# Fitting an antibody Fv to a filarial BolA-like protein

The binder covers a surface of a BolA-like protein from Filarioidea that runs from the end of a helix, through a short loop, into a strand, and takes in neighbouring helical and loop segments. Every structure and every effect on binding described here comes from computational prediction, not from measurement.

Target sequence: MNVTLQKKLEMALKPTHLSVEDFSDGCGLKFRLVIVSDSFDNKTTLASHRLVYDVLKEEMQAIHALEIKTYTPEKWNAIDESEKTKTVY

Starting design: VH: EVQLLESGGGLVQPGGSLRLSCAASGFTISNLNSNWVRQAPGKGLEWVSSIFAFTGSTYYADSVKGRFTISRDNSKNTLYLQMNSLRAEDTAVYYCAGYIPNTREEVWGQGTTVTVSS VL: DIQMTQSPSSLSASVGDRVTITCRSSQRILIFLNWYQQKPGKAPKLLIFVASRLQSGVPSRFRGSGSETDFTLTISGLQPEDSATYYCQQDYITPLTFGGGTKVEIK

Residues are numbered sequentially along each chain, not by an antibody scheme. Those marked VH or VL belong to the binder, and unmarked ones belong to the target.

At the start, the VH loops lie over Gln6, Glu10, Met11, Thr16 and Asp38. VL Phe32 packs against the hydrophobic group of Ala12, Leu13, Leu51 and Val55, while VL Asp91 and VL Arg53 form salt bridges with Lys14 and Asp41, respectively. Each trial is built on, and compared with, the best design so far, called the current lead.

## 1. VH 52 and 54

Changing VH phenylalanine 52 and VH phenylalanine 54 to leucine gives a design predicted to bind better. VH Leu52 packs on Glu10 and Met11, as the ring did. VH Phe54 only grazed Glu10, whereas VH Leu54 rests on His17 and Leu18, suggesting that a compact, branched side chain fits this strand well. Both mutations enter the current lead.

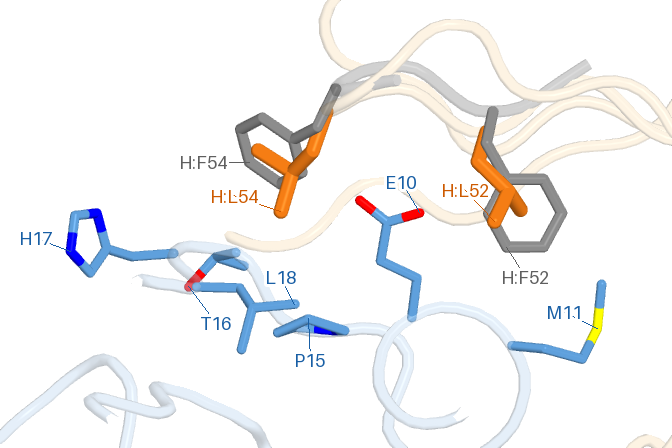
VH Phe52 and VH Phe54 to leucine near Glu10, Met11, His17 and Leu18, with old side chains gray, new ones orange and target residues blue. Dashes in these pictures mark polar contacts in a single prediction; the text follows the consensus of the predictions, so the two can differ.

## 2. VH 33, 57, 59 and 101

Together, VH asparagine 33 to glutamate, VH serine 57 to tryptophan, VH tyrosine 59 to valine and VH proline 101 to glutamine are predicted to be severely damaging. VH Tyr59 packed on Met11 and VH Pro101 on Thr16, while the other two made only glancing contacts. The variant has no reliable modelled pose, so no single mutation can be blamed. The current lead stands.

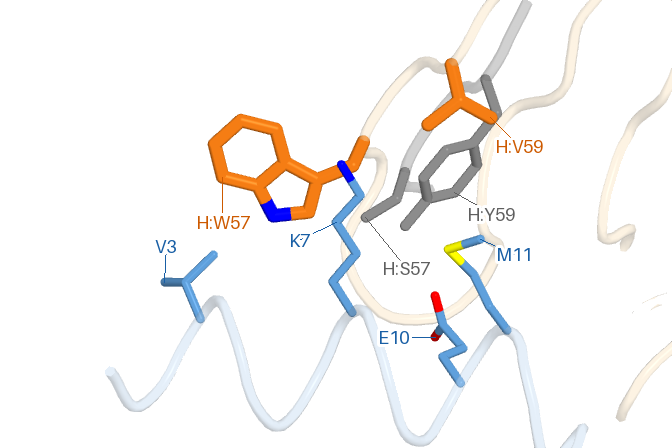
VH Ser57 to tryptophan and VH Tyr59 to valine beside Lys7, Glu10 and Met11.

## 3. VH 54 and VL 30

With VH leucine 54 to tyrosine and VL leucine 30 to arginine, predicted binding is far worse. The leucines packed on His17 and Leu18 and on Asp54 and Val55, respectively, and the variant cannot be placed with confidence. A bulky ring on the strand or a charge beside Val55 could each be responsible. Both leucines stay.

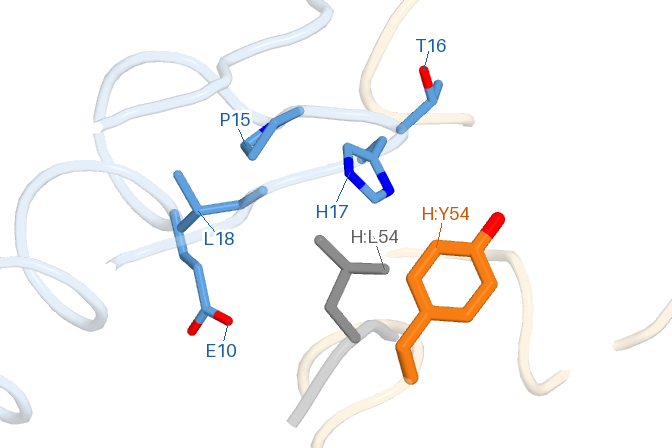
VH Leu54 to tyrosine, overlaid on the earlier design's pose, near Glu10, Pro15, His17 and Leu18.

## 4. VH 54 and VL 32

VH leucine 54 to tryptophan, paired with VL phenylalanine 32 to tryptophan, is also predicted to bind far worse. No dependable pose emerges. VL Phe32 already sits among four hydrophobic side chains, where a larger ring may lack room, and tryptophan could equally crowd the strand under VH Leu54. Neither mutation is kept.

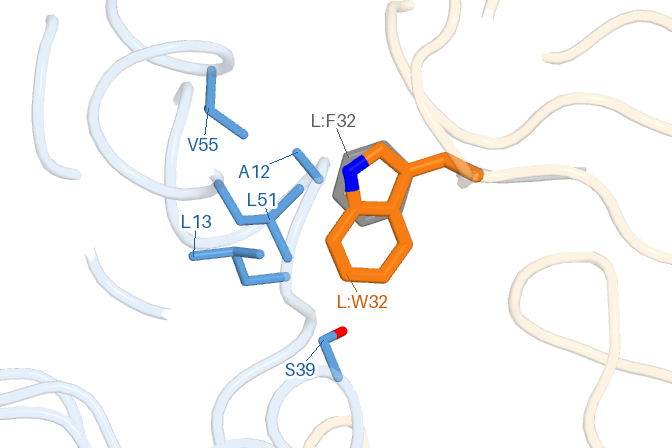
VL Phe32 to tryptophan, overlaid on the earlier design's pose, among Ala12, Leu13, Leu51 and Val55.

## 5. VL 31 and 92

The combination of VL isoleucine 31 to tyrosine and VL tyrosine 92 to methionine is predicted to be very damaging. The original residues packed on Leu51 and Ala12, flanking the patch under VL Phe32. Reshaping both sides may spoil that fit, though the pose is too uncertain to show how. The pair is dropped.

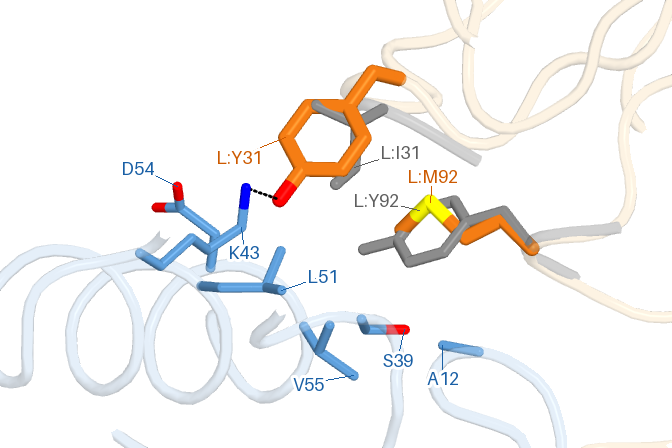
VL Ile31 to tyrosine and VL Tyr92 to methionine near Ala12, Leu51, Asp54 and Val55.

## 6. VH 33

A single mutation, VH asparagine 33 to tyrosine, is predicted to be advantageous. The asparagine scarcely reached Lys14. The tyrosine packs on Glu10 and Lys14 and hydrogen-bonds to Glu10 and the backbone of Pro15, while VL Leu30 picks up Leu51. Tyrosine seems to suit this spot because its ring can lie against long charged side chains while its hydroxyl finds polar partners. It joins the current lead.

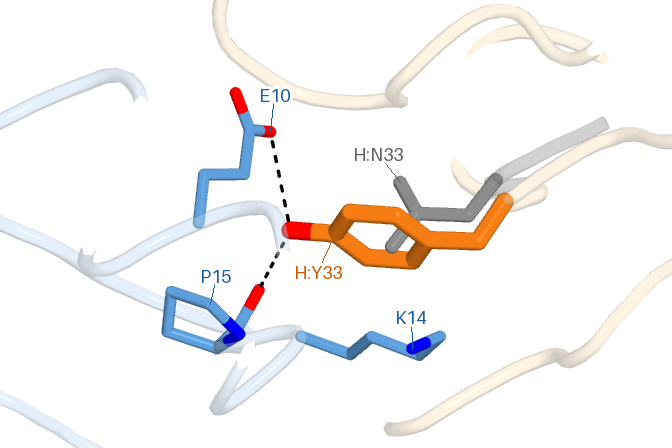
VH Asn33 to tyrosine beside Glu10, Lys14 and Pro15.

## 7. VL 91

Mutating VL aspartate 91 to tryptophan yields a design predicted to bind far worse. The aspartate held Lys14 through a salt bridge and a hydrogen bond from its own backbone. With tryptophan there is no trustworthy pose, and the large ring may simply not fit beside this loop. The current lead is unchanged.

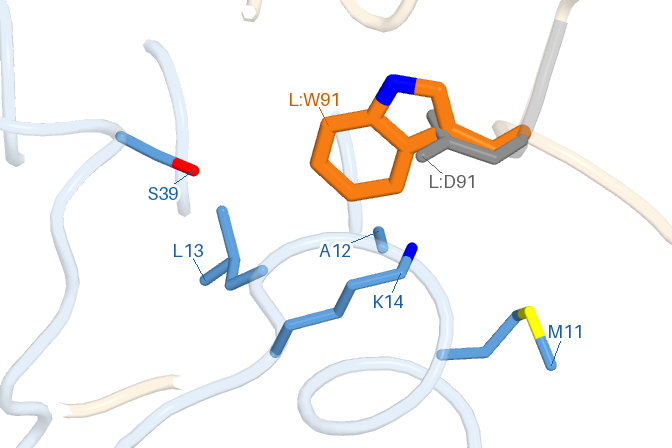
VL Asp91 to tryptophan, overlaid on the earlier design's pose, near Ala12, Leu13 and Lys14.

## 8. VH 52

VH leucine 52 to tyrosine is predicted to bind worse. Both side chains pack on Glu10 and Met11, but the neighbouring VH Leu54 loses a packing contact with Glu10. The tyrosine may disturb how the loop sits on the helix, although the contacts explain little. Leucine is retained.

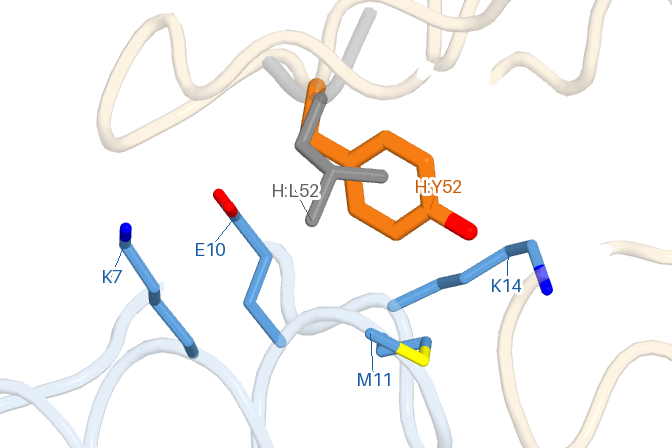
VH Leu52 to tyrosine near Lys7, Glu10, Met11 and Lys14.

## 9. VL 53

VL arginine 53 to asparagine is predicted to be tolerated, with essentially no change. The arginine packed on Asp41 and formed a salt bridge with it, whereas the asparagine merely brushes Asp38. That ion pair apparently adds little, as is common where water competes for the charges. With no gain, the arginine stays.

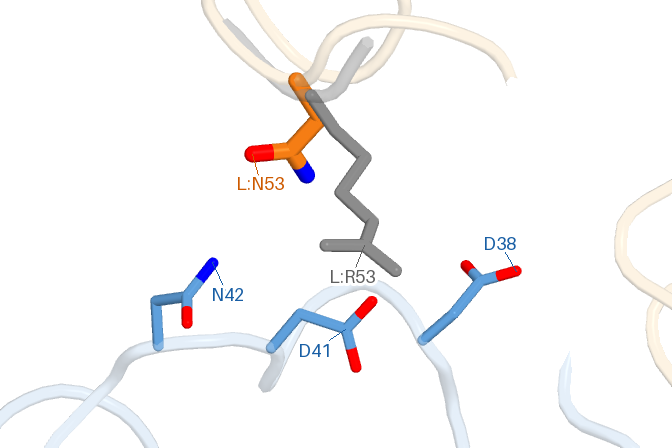
VL Arg53 to asparagine near Asp38, Asp41 and Asn42.

## 10. VL 28

After VL arginine 28 to histidine, predicted binding is about the same. The arginine lay near the like-charged Lys57, and the histidine makes no lasting target contact. VL Leu30 also loses its packing on Leu51. Either the repulsion is minor or the two effects cancel. The mutation is not adopted.

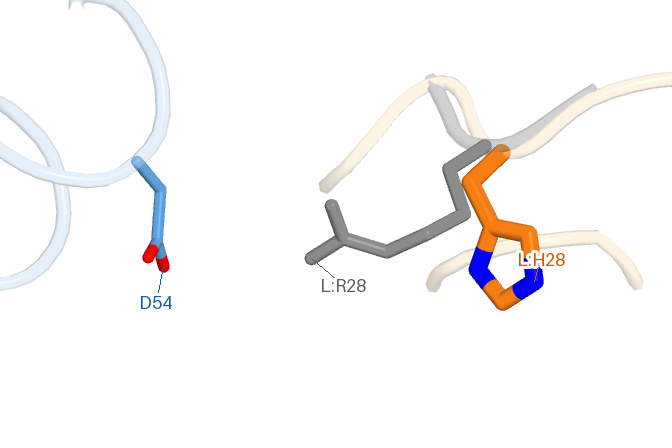
VL Arg28 to histidine near Asp54.

## 11. VH 52 and 59, VL 49 and 53

Combining VH leucine 52 to lysine, VH tyrosine 59 to arginine, VL phenylalanine 49 to leucine and VL arginine 53 to glutamate is predicted to be severely damaging. The model finds no convincing pose. Two positive charges replace side chains that packed on Met11, and an acid replaces the partner of Asp41. Either could be costly, while VL Phe49 only skimmed Asp38. All four are discarded.

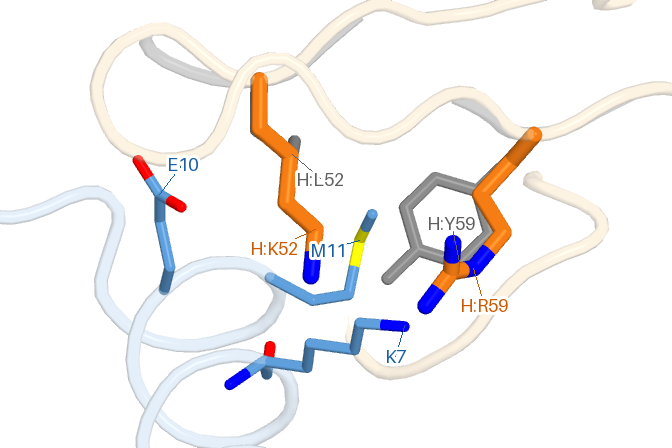
VH Leu52 to lysine and VH Tyr59 to arginine, overlaid on the earlier design's pose, near Lys7, Glu10 and Met11.

## 12. VH 53 and 102, VL 94 and 96

A design with VH alanine 53 to arginine, VH asparagine 102 to glutamate, VL threonine 94 to valine and VL leucine 96 to phenylalanine is predicted to bind better. Three faint contacts firm up: the backbone of VH Arg53 hydrogen-bonds to Glu10, VH Glu102 packs on Thr16, and VL Phe96 packs on Met11. VL Val94 keeps the threonine's contact with Met11, though VL Leu30 lets go of Leu51. A more hydrophobic surround plausibly suits the methionine, but credit cannot be divided. All four pass into the current lead.

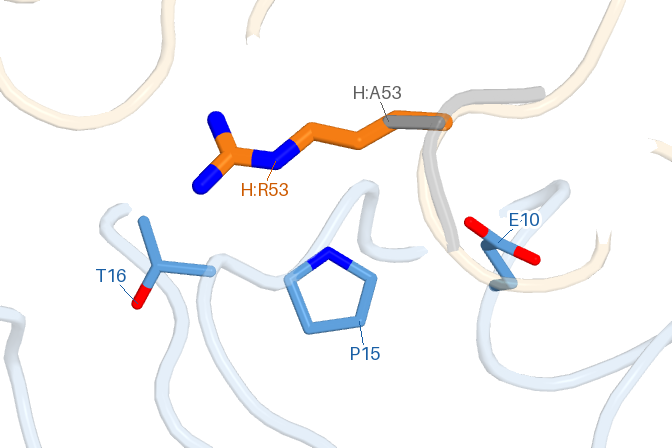
VH Ala53 to arginine beside Glu10, Pro15 and Thr16.

## 13. VH 52

Returning VH leucine 52 to phenylalanine is predicted to be neutral. Either residue packs on Glu10 and Met11, and the variant adds packing by VH Thr55 on Glu10 and VL Ile93 on Met11. This hints that the gain in trial 1 came from VH Leu54, although the surrounding residues have since changed. The current lead keeps leucine.

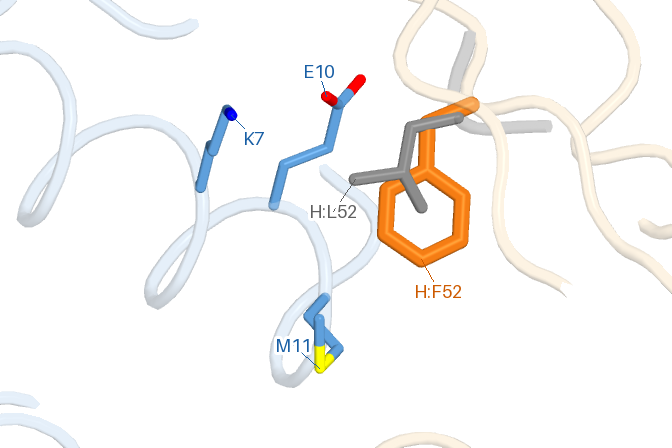
VH Leu52 to phenylalanine near Lys7, Glu10 and Met11.

## 14. VH 55 and 101

VH threonine 55 to arginine with VH proline 101 to tyrosine is predicted to bind far worse. The threonine hydrogen-bonded to Glu10 through both side chain and backbone, while the arginine bonds to Gln6 instead. VH Tyr101 adds Lys14 to the proline's contact with Thr16, and VH Arg104 gains a salt bridge with Asp38. However, VH Tyr33 loses its hold on Glu10 and its bond to Pro15. The new contacts seem a poor exchange for the network around Glu10, and neither mutation is kept.

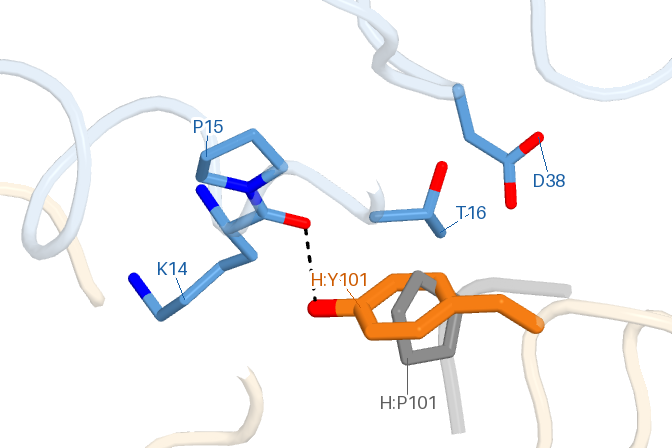
VH Pro101 to tyrosine near Lys14, Pro15, Thr16 and Asp38.

## 15. VH 52 and VL 94

Pairing VH leucine 52 to tyrosine with VL valine 94 to glycine is predicted to be damaging. The tyrosine keeps the leucine's packing, adds Lys14 and hydrogen-bonds to the backbone of Met11, but the glycine gives up nearly all the valine's contact with Met11. VH Thr55 gains packing on Gln6 and Glu10, and VH Arg53 trades its bond to Glu10 for one to the backbone of Thr16. The same tyrosine was unfavorable alone in trial 8, so the glycine need not be the cause. The current lead holds.

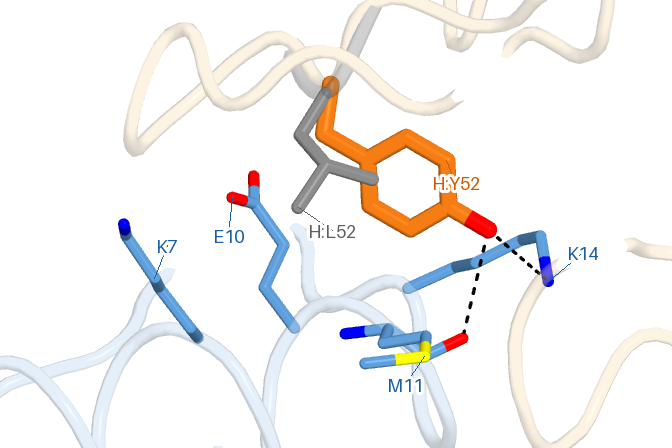
VH Leu52 to tyrosine beside Lys7, Glu10, Met11 and Lys14.

## 16. VL 50 and 53

VL valine 50 to serine and VL arginine 53 to histidine are predicted to be tolerated together, leaving binding much as it was. A faint contact with Ser39 disappears, and the salt bridge with Asp41 gives way to a light touch on Asn42. As in trial 9, this region seems undemanding. Neither mutation is carried forward.

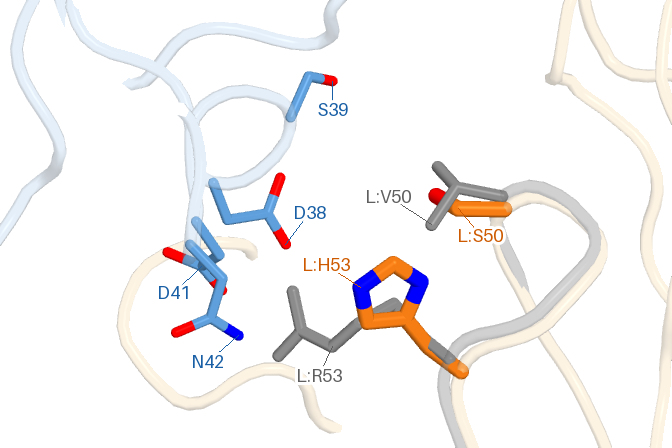
VL Val50 to serine and VL Arg53 to histidine near Asp38, Ser39, Asp41 and Asn42.

## 17. VH 106 and VL 91

With VH glutamate 106 to glycine and VL aspartate 91 to isoleucine, the design is predicted to bind better. Neither residue at VH 106 makes steady target contact. VL Ile91 loses the salt bridge with Lys14 but keeps the backbone hydrogen bond, so bulk is a likelier problem than lost charge in trial 7. VL Arg53 gains a salt bridge and a hydrogen bond with Asp38 while losing its packing on Asp41, and VH Leu52 slips off Met11. Removing two acids may ease the approach to the target's acidic residues, but the contacts do not settle the cause. Both mutations are kept.

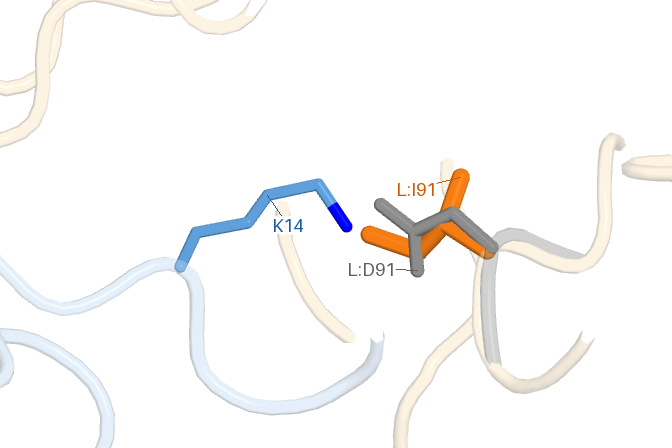
VL Asp91 to isoleucine beside Lys14.

## The final design

Trial 17 gives the best design overall, predicted to bind far better than the start and modelled with a confident interface. It carries VH Tyr33, VH Leu52, VH Arg53, VH Leu54, VH Glu102, VH Gly106, VL Ile91, VL Val94 and VL Phe96.

Final design: VH: EVQLLESGGGLVQPGGSLRLSCAASGFTISNLYSNWVRQAPGKGLEWVSSILRLTGSTYYADSVKGRFTISRDNSKNTLYLQMNSLRAEDTAVYYCAGYIPETREGVWGQGTTVTVSS VL: DIQMTQSPSSLSASVGDRVTITCRSSQRILIFLNWYQQKPGKAPKLLIFVASRLQSGVPSRFRGSGSETDFTLTISGLQPEDSATYYCQQIYIVPFTFGGGTKVEIK

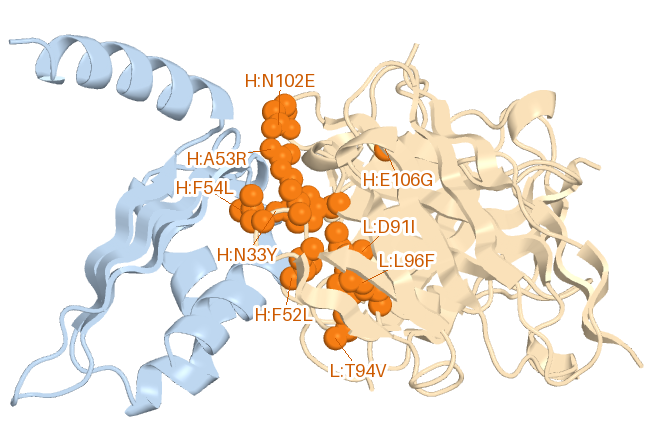
The whole final complex, with the target pale blue, the binder pale orange and side chains that differ from the start as orange spheres.

## What this target wants from a binder

The predictions favor a binder centred on the stretch from Glu10 to His17. Glu10 is best served by hydrogen bonds from VH Tyr33, VH Thr55 and the backbone of VH 53 to 55. Tyrosine at VH 33, the one gain traced to a single mutation, also reaches Lys14 and Pro15. Along the strand, the favored designs use a compact leucine at VH 54, with VH Pro101 and VH Glu102 on Thr16. Leucine or phenylalanine suits VH 52.

The models also favor hydrophobic cover for Met11, from VH Tyr59, VL Val94 and VL Phe96, and for the patch of Ala12, Leu13, Leu51 and Val55, from VL Phe32, VL Leu30 and VL Tyr92. Salt bridges appear less important: VL 53 accepts asparagine or histidine, and VL 91 can hold Lys14 through its backbone alone.

The predictions argue against tryptophan at VL 91 and tyrosine at VH 52. Less certainly, because these changes come only in combinations, they discourage large rings at VH 54, anything bigger than phenylalanine at VL 32, charges against Met11 or Val55, and mutations that break the hydrogen bonds around Glu10.